User: The target is the DNA topoisomerase 1 Toprim domain from Pyrococcus furiosus.
Target sequence: MILVIAEKPNVARKIAMALAEVKPIKKTLFGVPYYELIRDGKRLIVASAVGHLYGLAPKNDFFGYPIFDVEWVPVYIAEKGKEYAKDYIKLLSVLSKRVREFIVACDYDTEGEVIGYTALKYACGVDPGVAKRMKFSALTK
Starting binder sequence: GLSRAERVRKLKERLAATARALNLARIAAERLKAKGDPEDRKLIRTLEGMMRFYRALYRETERQIRAN
No laboratory measurements stand behind this discussion; the structures and the binding effects are all computational predictions. The starting binder is the first reference. On its second helix, what does the mutation L43->Q do?

Model: L43->Q scores far below the reference, which stays as it is. In the reference, the binder's L43 packs against V11, K14 and I15 on a target helix. The model finds no reliable placement for Q43, so its new contacts can't be read. A likely reason is polarity: glutamine's amide suits the greasy V11 and I15 less well than leucine does.

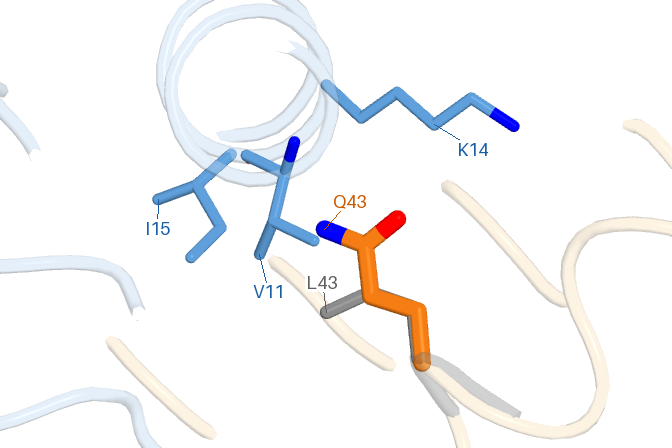
L43->Q on the binder, laid onto the earlier pose, with the old side chain gray, the new one orange and target residues V11, K14 and I15 blue. Each close-up shows one of several predicted models, with close polar atoms joined by dashes; the text follows the consensus of the predictions, so the two can differ.

User: Same position, but with a charge: L43->K?

Model: Computed binding goes down sharply, and the reference is kept. L43 gives up the same contacts with V11, K14 and I15, and again the mutant's position is too uncertain to interpret. Lysine is long enough to keep some greasy contact, but its positive charge would probably sit badly near the target's own K14.

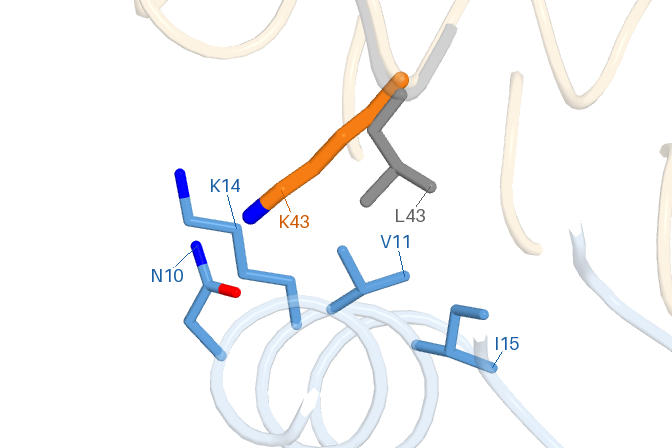
L43->K on the binder, laid onto the earlier pose, near target residues N10, V11, K14 and I15.

User: Next is T46->Y, one turn further along helix 2. What happens when that small side chain becomes a large aromatic one?

Model: T46->Y is expected to reduce affinity by a wide margin, so T46 stays. The threonine packs on the target's C106 and hydrogen-bonds to D107, both in a loop. The model can't place the tyrosine with confidence. Size is the probable problem, since tyrosine is much bulkier than the threonine that fits here.

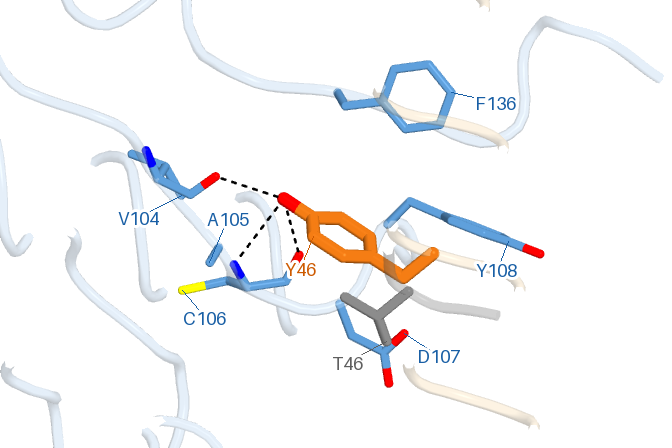
T46->Y on the binder, with target residues V104, A105, C106, D107, Y108 and F136.

User: Now three at once: A28->V + L43->E + E60->Y. How does that round come out?

Model: The trio scores far below the reference and is dropped. A28, on helix 1, packs on the target's L19; L43 holds V11, K14 and I15; E60 has no steady contact with the target. None of the three new side chains gets a dependable position. Glutamate could in principle pair with K14, but its charge is a poor match for V11 and I15. That may contribute, though the round can't divide the blame among the three.

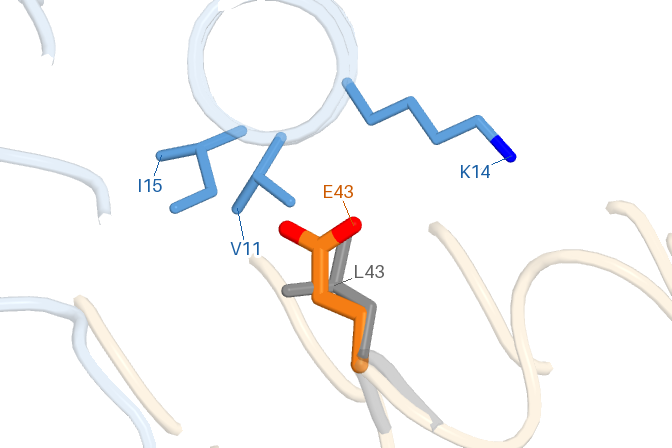
L43->E on the binder, laid onto the earlier pose, near target residues V11, K14 and I15.

User: What about reversing a charge on helix 1, with R20->D?

Model: Computed binding is essentially unchanged, and the reference keeps R20. The arginine forms a salt bridge with the target's E101 and packs on its K42. The aspartate reverses the arrangement: it pairs with K42 and now sits near the like-charged E101. One attraction seems to be traded for another, which would fit a level result. Elsewhere, the binder's F53 picks up packing on the target's A131.

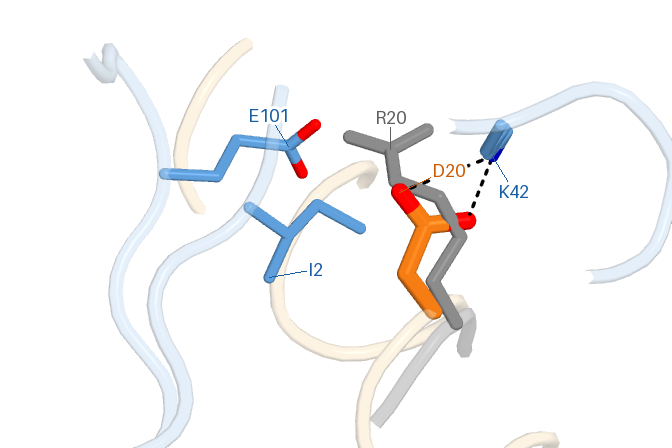
R20->D on the binder, between target residues I2, K42 and E101.

User: At the start of helix 2, the binder has D40. What if its charge is removed with D40->S?

Model: D40->S scores below the reference, a plain loss, though not among the heaviest so far. D40 makes a salt bridge with the target's K14. Serine carries no charge, so it cannot replace that pairing, and the model gives it no settled position. Losing the ionic partner is the likeliest reason. D40 stays.

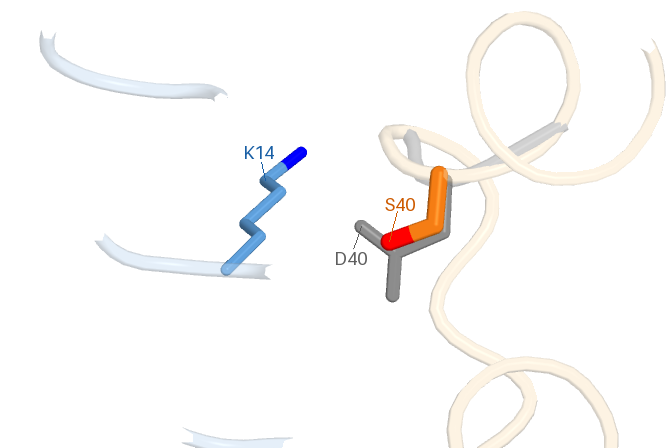
D40->S on the binder, beside target residue K14.

User: A21->S adds only a hydroxyl group. Does helix 1 accept it?

Model: No: the mutation is expected to reduce affinity strongly, and A21 is retained. The alanine packs on the target's I103, in a strand. Serine is nearly the same size, so polarity is the more plausible culprit: a hydroxyl gains little against isoleucine. Its predicted position is unreliable, however, and so large a drop from so small a change isn't fully explained by the contacts.

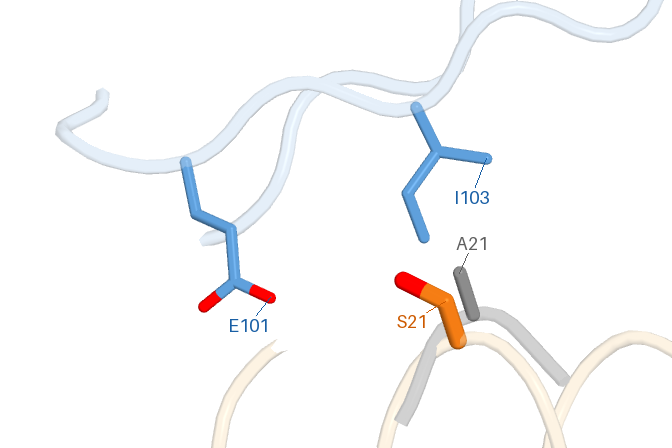
A21->S on the binder, near target residues E101 and I103.

User: Further down helix 2, L57->A trims a side chain. What does that do?

Model: L57->A scores above the reference and becomes the new one. The leucine only grazed the target's K135, and the alanine makes no steady contact at all, so little was given up at this position. T46 also loses its packing on C106. Nothing in these contacts accounts for the gain; one can say only that a large greasy side chain isn't needed here.

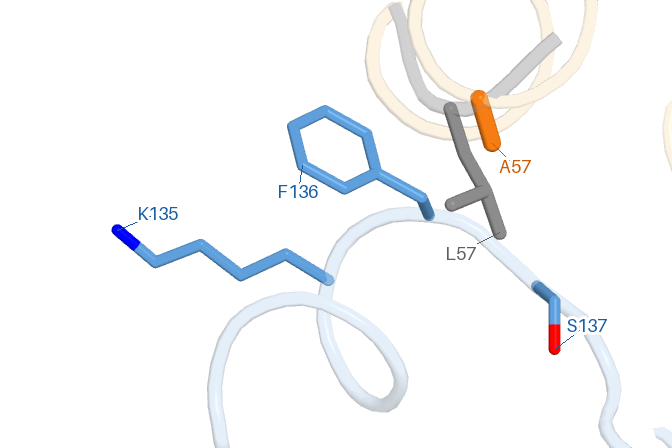
L57->A on the binder, near target residues K135, F136 and S137.

User: With A57 now in the reference, what does its neighbor do when enlarged, as A56->I?

Model: Computed binding holds level, so A56 remains. Neither the alanine nor the isoleucine has a steady contact with the target. That agrees with the flat result: extra greasy bulk can't add much where it doesn't reach a partner.

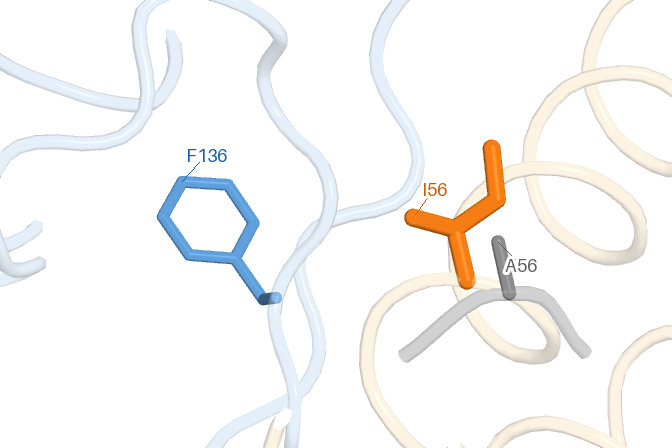
A56->I on the binder, with target residue F136.

User: Another trio: A28->I + K42->R + Y54->H. Where does it land?

Model: Far below the reference, so all three are discarded. A28 packs on the target's L19, the binder's K42 forms a salt bridge with the target's D107, and Y54 packs on S137. No replacement is placed with confidence. Isoleucine may be too bulky at 28, and the valine tried there earlier also sat in a losing trio. Still, neither round tests position 28 alone, and arginine would keep the positive charge at 42.

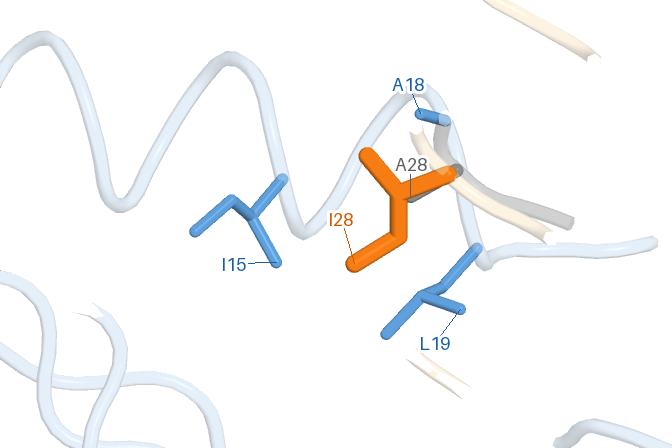
A28->I on the binder, near target residues I15, A18 and L19.

User: And A17->L + E39->W + F53->E, which touches both helices?

Model: This combination is expected to reduce affinity greatly, and the reference stands. A17 packs on the target's E101, E39 makes only slight contact with K14, and F53 packs on the aromatic Y108. The model is unsure where all three new side chains go. Swapping phenylalanine for a charged glutamate may cost the contact with Y108, but leucine and tryptophan also add bulk, so no single mutation can be held responsible.

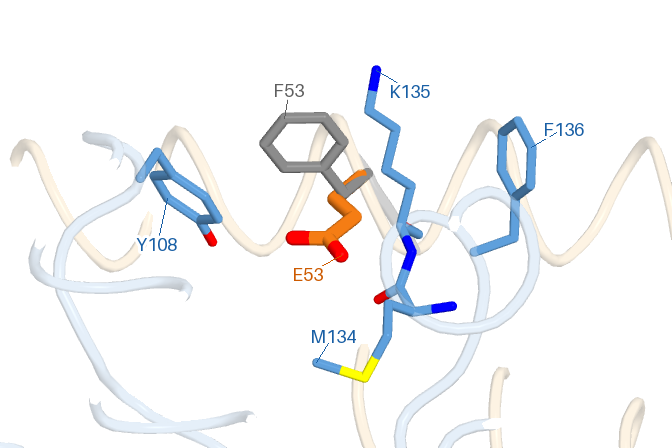
F53->E on the binder, laid onto the earlier pose, near target residues Y108, M134, K135 and F136.

User: Back to the binder's D40. D40->E keeps the charge and lengthens the side chain. Is that enough?

Model: Not according to the predictions: computed binding goes down, and D40 is kept. E40 still forms the salt bridge with the target's K14 and packs on it as well. T46 regains C106 and F53 gains A131, yet L43 loses its packing on V11. The extra length may disturb the fit nearby, so charge alone doesn't seem sufficient at this position.

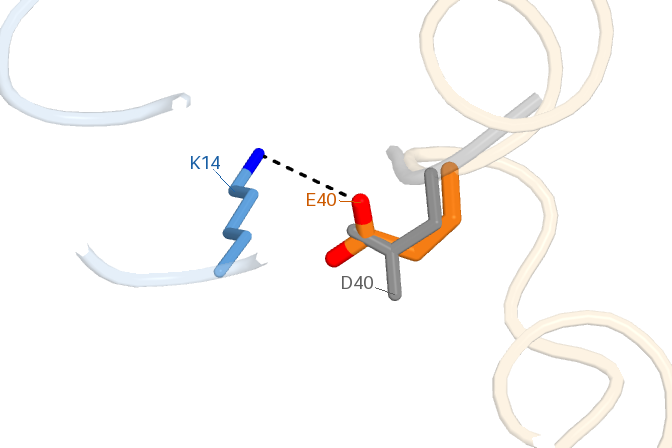
D40->E on the binder, beside target residue K14.

User: At the middle of helix 1, what does L24->R do?

Model: L24->R scores far below the reference and isn't carried forward. L24 packs on the target's L19, R39 and L44. No trustworthy position emerges for the arginine. Its positive charge would probably be unwelcome beside R39 and gain little from the two leucines.

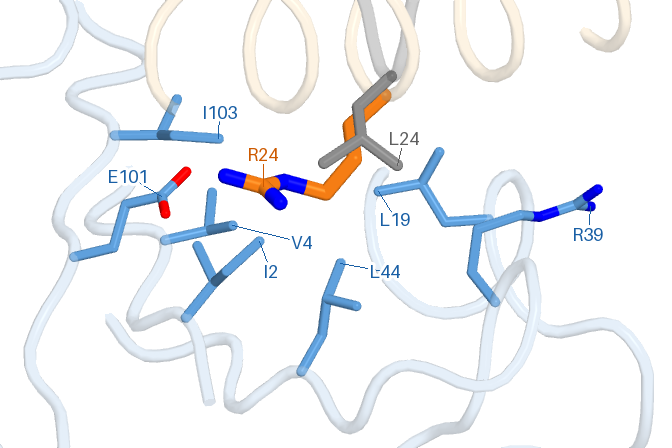
L24->R on the binder, laid onto the earlier pose, near target residues I2, V4, L19, R39, L44, E101 and I103.

User: Position 53 again, this time alone and with the opposite charge: F53->R?

Model: F53->R is expected to enhance affinity, and it joins A57 in the reference. Phenylalanine packs on the target's Y108, and so does arginine. Arginine's flat, positively charged end can suit an aromatic ring, which may help. But the listed contact is the same before and after, so the source of the gain remains uncertain.

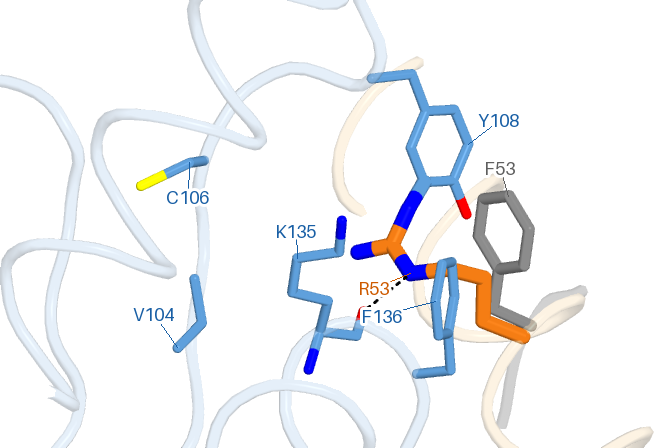
F53->R on the binder, near target residues V104, C106, Y108, K135 and F136.

User: With R53 and A57 in place, what does R14->Q change on helix 1?

Model: Very little: the predicted binding is about equal, and the reference keeps R14. The arginine sits near the target's like-charged R133. Glutamine removes that repulsion and packs on L139 instead. Both changes look favorable on paper, but they don't amount to a computed gain, perhaps because this spot contributes little.

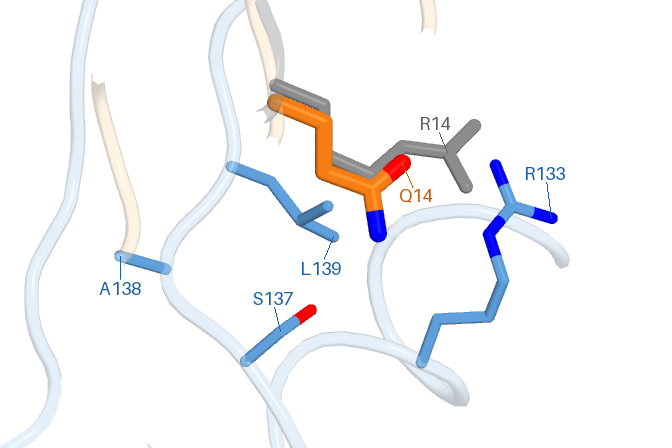
R14->Q on the binder, near target residues R133, S137, A138 and L139.

User: Does R14->Q do more in company, as R14->Q + A17->S + L24->F?

Model: The three together score level with the reference, which doesn't change. Q14 only skims A138 and L139. S17 keeps its packing on the target's E101 and adds a hydrogen bond to it, but loses A138. F24 retains L19, R39 and L44 and reaches I103 too, while the binder's N23 gains a hydrogen bond to the target's D40. Phenylalanine is greasy like leucine, which may be why it is tolerated, though opposing effects within the trio could be hidden.

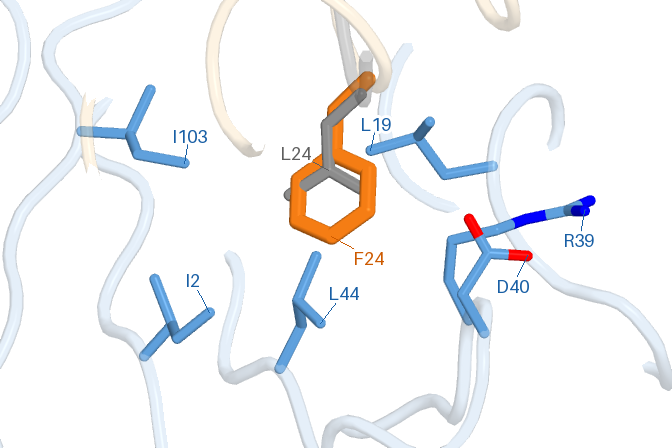
L24->F on the binder, near target residues I2, L19, R39, D40, L44 and I103.

User: Another set includes that glutamine: R14->Q + R31->K + Y54->L. What does it do?

Model: Computed binding goes up, and all three mutations enter the reference. Q14 leaves R133 behind and has no steady contact. K31 still packs on the target's A18 and stays near the like-charged R39, but loses the arginine's hydrogen bond to the A18 backbone. L54 touches S137 and A138 only lightly, where Y54 packed on S137. The contacts look thinner, so they don't explain the gain. R14->Q alone was level, which points toward the other two or the combination, without separating them.

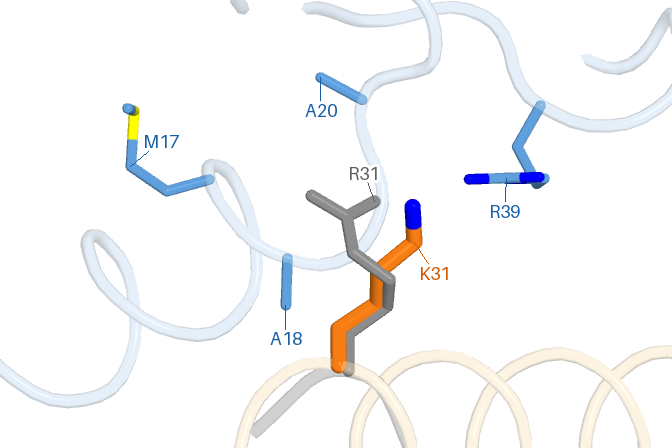
R31->K on the binder, near target residues M17, A18, A20 and R39.

User: From that reference, how does L24->Y + M50->E + A57->E fare?

Model: It scores far below and is rejected. Y24 actually gains contacts, keeping L19, R39 and L44 while adding I2 and I103. On helix 2, however, M50's packing on the target's A105 gives way to faint contact with V104 and C106, and A57's packing on F136 shrinks to a brush with S137. L32 also loses A18. Two new negative charges replacing nonpolar side chains probably hurt, but the tyrosine can't be cleared.

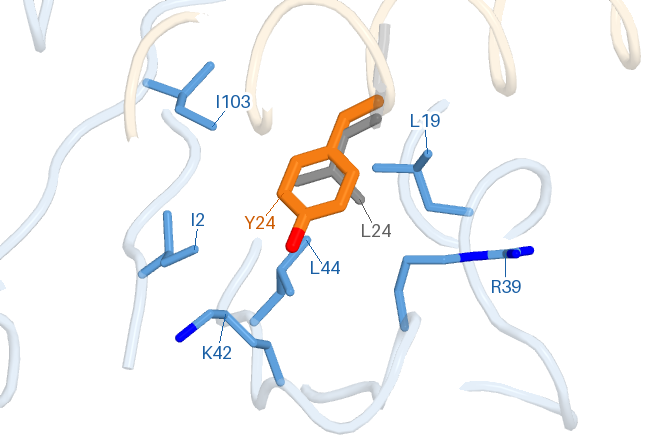
L24->Y on the binder, near target residues I2, L19, R39, K42, L44 and I103.

User: And L32->Y, near the end of helix 1?

Model: L32->Y is expected to reduce affinity severely, so L32 remains. The leucine packs on the target's small A18. The tyrosine's position can't be trusted, but its larger, partly polar side chain is probably a poor substitute in that spot.

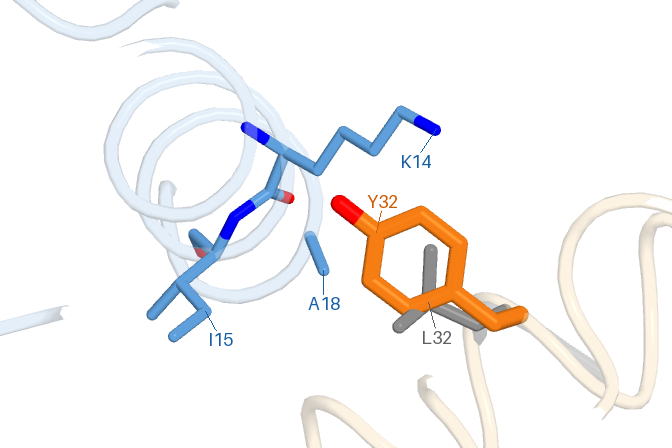
L32->Y on the binder, laid onto the earlier pose, near target residues K14, I15 and A18.

User: Which design is the overall best, and what does it carry?

Model: The best is the reference left standing after L32->Y. It carries R14->Q, R31->K, F53->R, Y54->L and L57->A, and it scores far above the starting binder in the predictions.
Final binder sequence: GLSRAERVRKLKEQLAATARALNLARIAAEKLKAKGDPEDRKLIRTLEGMMRRLRAAYRETERQIRAN

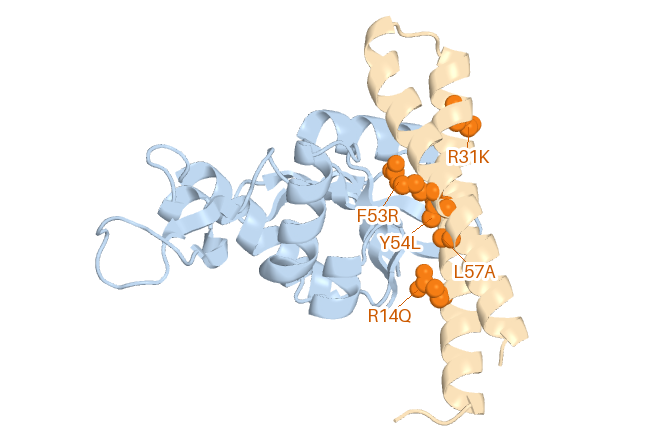
The whole final complex, with the target pale blue, the binder pale orange and the side chains that differ from the start shown as orange spheres.

User: So what does this target want from a binder?

Model: The predictions favor two helices with a greasy core and a few well-placed charges. On helix 1, L24 covers the target's L19, R39 and L44, and L32 covers A18. Leucine serves well at both. Phenylalanine at 24 was tolerated within a level trio, while arginine there and tyrosine at 32 each cost a great deal. A21 should stay small and nonpolar against I103, since even serine lost heavily. A28, against L19, probably should stay small too, though valine and isoleucine were tried only in losing groups.

On helix 2, L43 is the clearest requirement: it faces V11, K14 and I15, and glutamine and lysine each failed badly alone, as did glutamate within a trio. D40 should remain a short acid for the target's K14, because both serine and the longer glutamate scored lower. T46, beside D107, should not become a bulky tyrosine.

Other positions leave more freedom. R20 can become aspartate without a predicted change, given K42 and E101 nearby. Position 14 accepts glutamine, and position 56 accepts isoleucine. Arginine at 53, against Y108, and alanine at 57 each brought a predicted gain alone. Glutamate appeared at both only in losing groups, so it is a doubtful choice there. Lysine at 31 and leucine at 54 arrived together, and their separate worth is unknown.

What the predictions advise against, then, is putting polar or charged groups on the greasy contacts, adding bulk where a small side chain fits, and assuming that more contacts mean tighter binding.